# Editing a minibinder against an AMP-dependent synthetase/ligase domain-containing protein

The target was an AMP-dependent synthetase/ligase domain-containing protein from Methanomicrobiales.

Target sequence: MRCGTPALIWEEKLMFLRLIEDCVGSCELVTPQLLAAPFYRGSFGTLIIPTGFANKEYSRVLPALRATKSRMERFIRSGGNLVVFGGGGEVPECYDWLPFSVRYQFAYGPREILIRRESDAVALLDGYDHTAFECDGHLTEYEGEAIAETREGDPILIEESIGEGRVILTTAHEYPSRTFITAFCSSKKETFF

Starting minibinder: MEKDKYYLVRDKKTGEYHIGYPEGNYFIPFEDGKVNLNDVEVMFEVPEKTAKQIKKMAEEYKQ

Co-folded model of the target and the binder:
Amino acid sequence: MRCGTPALIWEEKLMFLRLIEDCVGSCELVTPQLLAAPFYRGSFGTLIIPTGFANKEYSRVLPALRATKSRMERFIRSGGNLVVFGGGGEVPECYDWLPFSVRYQFAYGPREILIRRESDAVALLDGYDHTAFECDGHLTEYEGEAIAETREGDPILIEESIGEGRVILTTAHEYPSRTFITAFCSSKKETFF
Amino acid sequence: MEKDKYYLVRDKKTGEYHIGYPEGNYFIPFEDGKVNLNDVEVMFEVPEKTAKQIKKMAEEYKQ
Repeated sequence: MRCGTPALIWEEKLMFLRLIEDCVGSCELVTPQLLAAPFYRGSFGTLIIPTGFANKEYSRVLPALRATKSRMERFIRSGGNLVVFGGGGEVPECYDWLPFSVRYQFAYGPREILIRRESDAVALLDGYDHTAFECDGHLTEYEGEAIAETREGDPILIEESIGEGRVILTTAHEYPSRTFITAFCSSKKETFF
Repeated sequence: MEKDKYYLVRDKKTGEYHIGYPEGNYFIPFEDGKVNLNDVEVMFEVPEKTAKQIKKMAEEYKQ
């Protein structure tokens, strides 16, 4: 089995990229300008969209994601993993490029979080105090069952299986655990973007 | 938009995205065709080095 390299979609190197590299050996940085190109071809196991991607003061990632909506859906359906963090700005529709419906409420702060169902994605929350877990907001208008919610019932971690692939979407404002990074970014089958 | 610069744009009529450059009254996608500048929404500028890389990809795609 050929393992696909994880890729982080961002304008420049950041600490999260180095954390992923430390966990799994490699991680490619793909800029939004390159990603958005209609003929760009990448081959990856997992794509990671870091927190803040919808804040235009910090990145141009959201317009690039919207430009790649069809290719992103094909990537996921063909077996790719997608991990998406909170938009990090007042853009409720910042997930409109995903192949399912969900919106976002931007609101930084600690939350008591509760695990509602079993999933290996729960590892994302390991190593933190769940009575005061830092989130950059929560999800709204989500019709499925969340993996984790705030005490008030607002989703902060969901997953969607789409074709052969999987989307993990979270508003956690903490680096995911090394267990999560290893599970979702290593030994994943190479998939064309 | 400026001459000799490259952009990601959205065609407001079709919803399709293109990378290319402005010329006259049109936006010229690297692969083919043209879009009236009145129908173009500019998303962001693409640095020349990246745009040249993308142009090469588009030429290879056409074969």

All structures and binding effects described here were computed, not measured.

## F44→Y

The first mutant carried F44→Y in the binder's fourth strand, and the predicted effect was negative. The phenylalanine had nestled among the target's Q33, R60, P63 and A64, whereas the tyrosine version could not be placed reliably. Tyrosine adds only a hydroxyl, so the site may lack the room or a hydrogen-bond partner for it. The starting design remained the incumbent, the best so far.

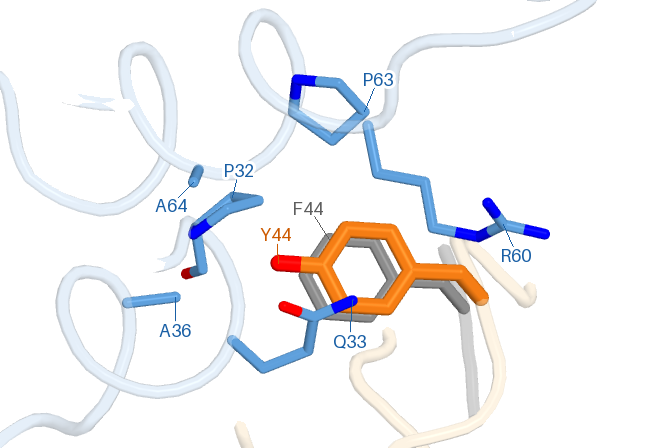
F44→Y, with the old side chain in gray, the new one in orange, and target residues including Q33, R60, P63 and A64 in blue. Here and below, any dashes link polar atoms that lie close in one sampled model; the text goes by what most predictions agree on, which may be fewer bonds.

## A58→V

A58→V, in the binder's first helix, left predicted binding about the same. Alanine had touched the target's F39, and the bulkier valine also reached P38, while binder I19 lost contact with target A37. The gain and loss may have cancelled, and the edit was not kept.

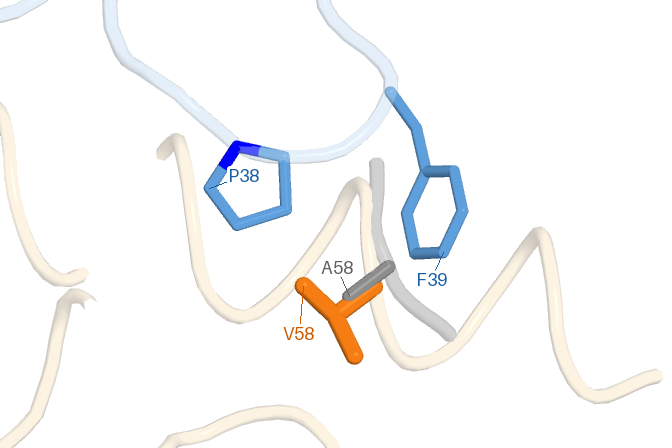
A58→V beside the target's P38 and F39.

## T50→S

With T50→S, earlier in that helix, the mutant was expected to be a stronger binder. Threonine had simply rested against the target's Q33; serine kept that contact and added a hydrogen bond. Binder I54 also shifted from target A37 to Q33 and F39.

Both threonine and serine carry a hydroxyl, so removing the methyl group may have let it turn toward the glutamine, or let the helix settle differently. This mutant became the incumbent.

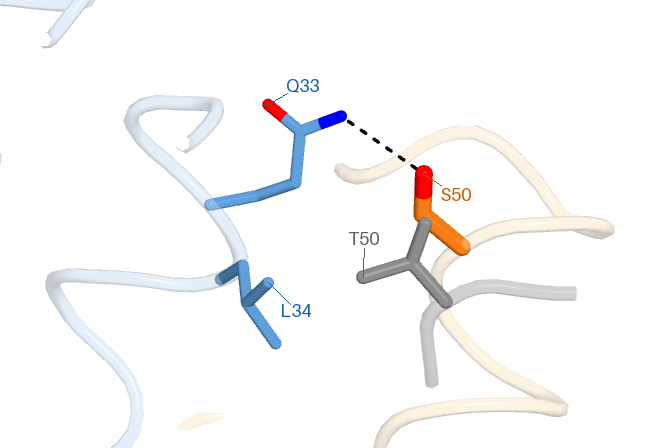
T50→S with the target's Q33 and L34.

## I19→M

The predicted effect of I19→M, in the binder's second strand, was positive. Isoleucine had reached only the target's A37, but methionine stretched across Q33, A36 and A37. Elsewhere, binder P47 met target R60, and binder I54 met target L34.

Methionine is longer and more flexible than isoleucine, which plausibly helped it follow the surface formed by the small alanines. The edit joined S50 in the incumbent.

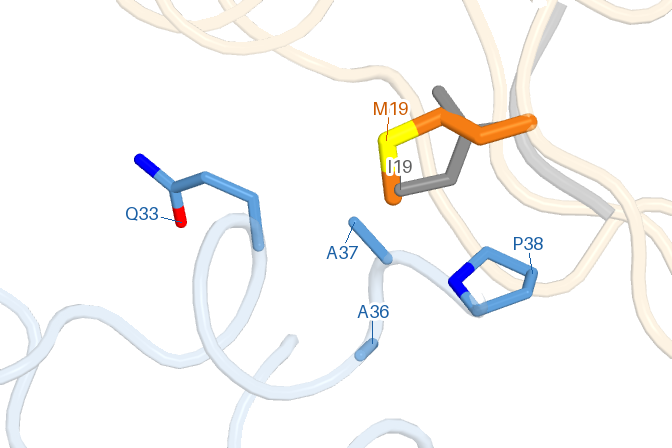
I19→M alongside the target's Q33, A36, A37 and P38.

## M57→L

Making M57→L in the binder's first helix had an essentially neutral predicted effect. Methionine had lain against the target's L34, F39 and Y40, while the shorter leucine only grazed L34 and F39. The contacts did not explain why that loss was tolerated. The incumbent kept M57.

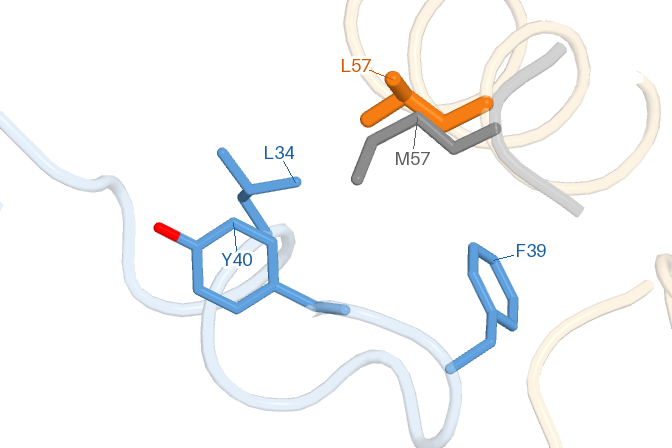
M57→L near the target's L34, F39 and Y40.

## L8→V

The mutant with L8→V, in the binder's first strand, was expected to be a much weaker binder. Leucine had leaned on the target's A36, and with valine no dependable binding arrangement emerged. Valine is also hydrophobic, but it is one carbon shorter and may have been unable to reach a partner as small as alanine. L8 stayed.

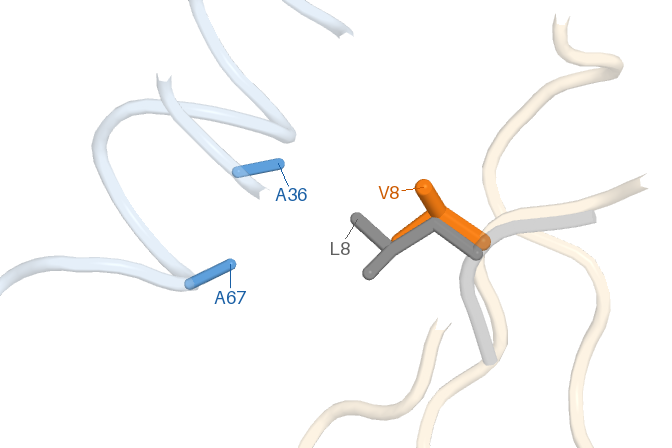
L8→V with the target's A36 and A67.

## V46→H

V46→H, in a binder loop, had a strongly negative predicted effect. Both side chains contacted the target's Q33, but their surroundings changed. Binder M19, E31 and F44 lost target Q33, F39 and A64, respectively, while binder L8 gained target P63 and A67, and M19 gained target P38.

The larger, more polar ring may have crowded the binder residues gathered around that glutamine. The edit was dropped.

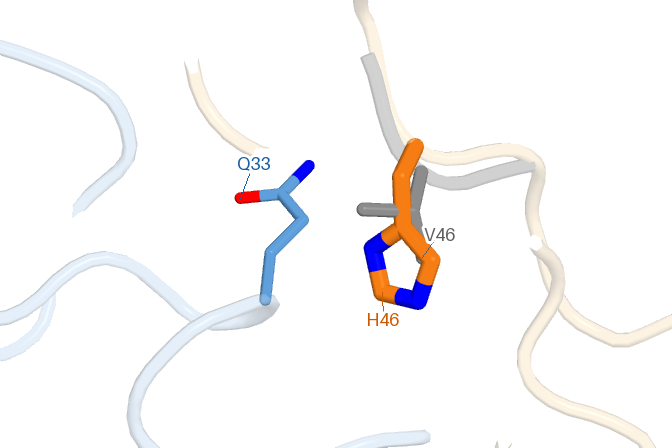
V46→H next to the target's Q33.

## M19→V

For M19→V, back in the binder's second strand, the prediction was a far weaker binder. Valine held on to the target's A37 but gave up Q33 and A36. Binder I54 also moved to target A37, leaving Q33, L34 and F39.

Together with the isoleucine result, this suggested that the position rewarded reach, which residues branched close to the backbone could not supply. The incumbent retained M19.

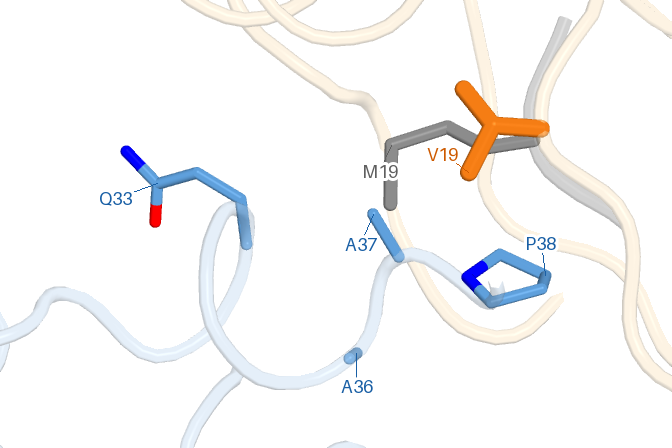
M19→V alongside the target's Q33, A36, A37 and P38.

## E45→D

Predicted binding hardly moved with E45→D in the binder's fourth strand. E45 had made a backbone hydrogen bond to the target's R60, whereas aspartate merely brushed Q33. Among other shifts, the hydrogen bond from binder S50 to target Q33 disappeared, binder L8 gained target P63 and A67, and binder M19 traded target Q33 for P38.

New nonpolar contacts may have compensated, and neither hydrogen bond appeared indispensable. The incumbent was unchanged.

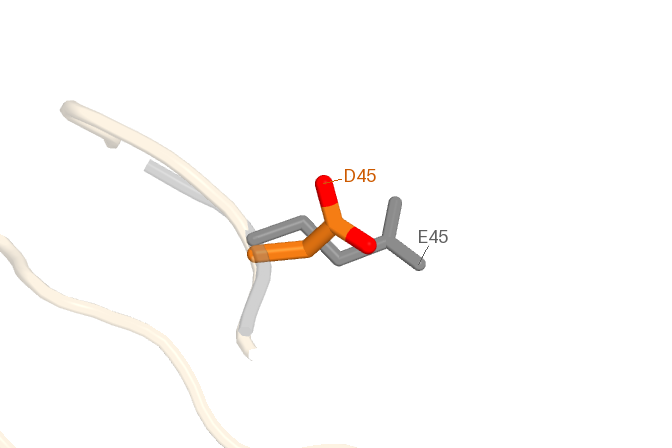
E45→D, with no target residue near enough to be drawn.

## F44→I

F44→I, in the binder's fourth strand, produced a large negative predicted effect. Isoleucine preserved the contacts with the target's R60, P63 and A64 but missed Q33. Binder M19 lost that glutamine too, and binder E45 and P47 parted from target R60.

New contacts from binder F30 to target F39 and from binder P47 to target Q33 evidently did not make up the difference. Hydrophobicity alone seemed insufficient without the span of a flat ring, and F44 stayed.

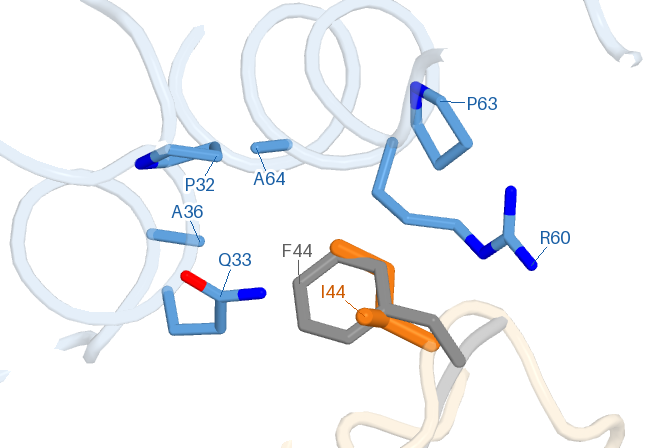
F44→I among target residues including Q33, R60, P63 and A64.

## Y17→V

A much weaker binder was expected from Y17→V in the binder's second strand. Tyrosine and valine both touched the target's A67, which binder M43 now reached as well. However, binder M19 lost target A36, and binder M57 lost target F39.

The direct contact did not account for the drop, though the large ring may have helped position its neighbors. The edit was discarded.

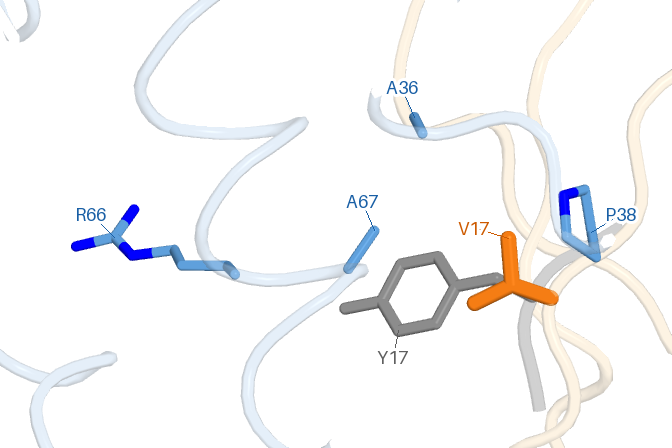
Y17→V with the target's A36, P38, R66 and A67.

## F44→Q

The predicted effect of F44→Q in the binder's fourth strand was sharply negative. Phenylalanine's fit against the target's Q33, R60, P63 and A64 gave way to an uncertain placement. A flexible, polar amide was probably a poor match for proline, alanine and the carbon stems of the longer target side chains. The incumbent stood.

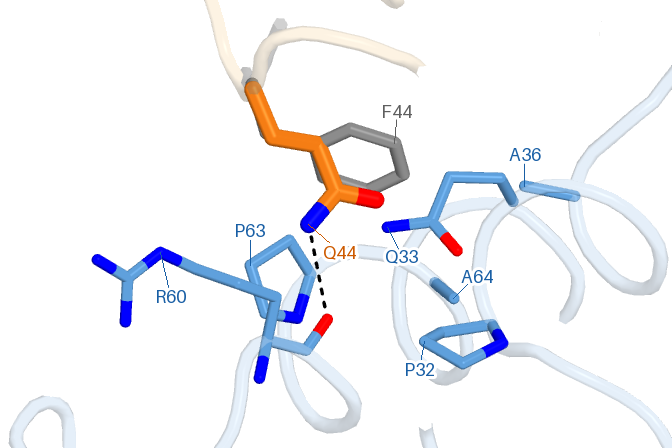
F44→Q amid the target's P32, Q33, A36, R60, P63 and A64.

## F44→K

With F44→K at the same binder position, the mutant was expected to be a far weaker binder. No trustworthy complex was obtained, so lysine's contacts were unknown. It removed the ring and brought a positive charge to a largely nonpolar site beside the target's R60, and either change could have hurt. The edit was not carried forward.

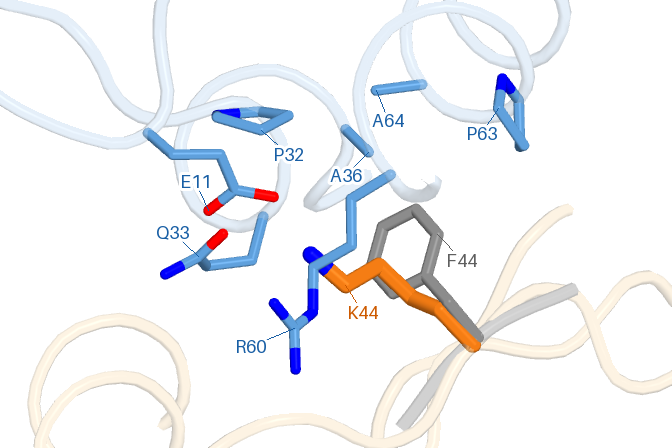
F44→K laid onto the incumbent's pose, with target residues including E11, Q33, R60 and P63.

## F44→H

F44→H in the binder also had a strongly negative predicted effect. Where phenylalanine had bridged the target's Q33, R60, P63 and A64, the histidine mutant had no well-defined position. Histidine is aromatic but smaller and more polar, so this result, like the tyrosine one, pointed to a preference for a wholly nonpolar ring. F44 was retained.

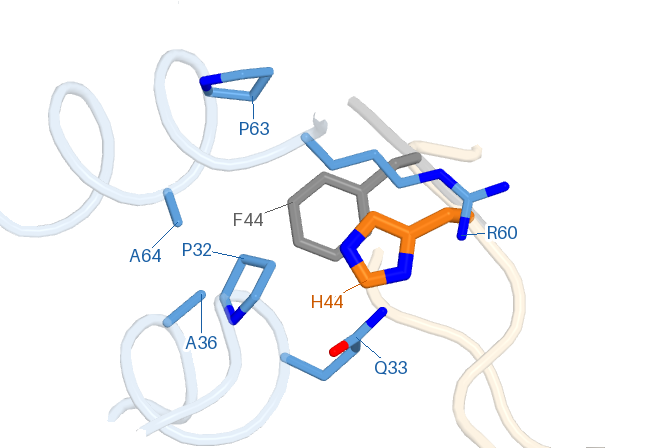
F44→H with target residues including Q33, R60, P63 and A64.

## M43→E

M43→E, in the binder's fourth strand, gave a mutant expected to be a stronger binder. Methionine had only skimmed the target's P63, and glutamate sat against it more fully. Binder L8 gained target P63 and A67, and binder E31 gained target P38. In exchange, binder F44 lost target A64, binder I54 lost target L34, and binder E45 lost its backbone hydrogen bond to target R60.

A negative charge might suit a stretch of the target bearing R60 and R66, but no salt bridge appeared, so that explanation remained tentative. This mutant became the incumbent.

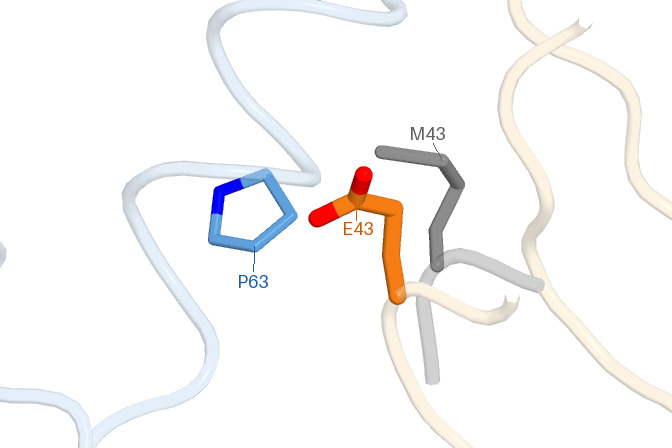
M43→E beside the target's P63.

## I19→M/M43→E/T50→S

The best design overall carried I19→M/M43→E/T50→S. It was expected to be a much stronger binder than the starting design, and its interface was modelled with confidence.

Final minibinder: MEKDKYYLVRDKKTGEYHMGYPEGNYFIPFEDGKVNLNDVEVEFEVPEKSAKQIKKMAEEYKQ

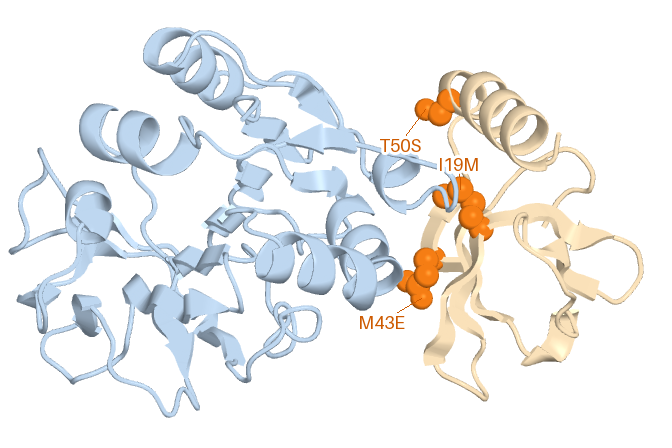
The whole final complex, with the target in pale blue, the binder in pale orange, and the side chains of I19→M/M43→E/T50→S as orange spheres.

## What this target wants from a binder

The predictions favored a largely nonpolar binder face covering the target from Q33 to Y40 and from R60 to A67. At binder position 44 they preferred phenylalanine, set against target Q33, R60 and P63, over every alternative tried. They also favored side chains with reach along the binder's strands: leucine at 8, tyrosine at 17 and methionine at 19, all meeting target alanines.

Around target Q33, the preferred binder residues were compact, with valine at 46 and a hydrogen-bonding serine at 50. Glutamate did better than methionine at binder position 43, beside target P63. Binder F30, M57, A58 and Y61 surrounded target F39, where conservative edits at 57 and 58 made little predicted difference.

The changes to avoid, according to the predictions, were polar, charged or branched replacements for binder F44, histidine at 46, and shortening positions 8, 17 or 19 to valine.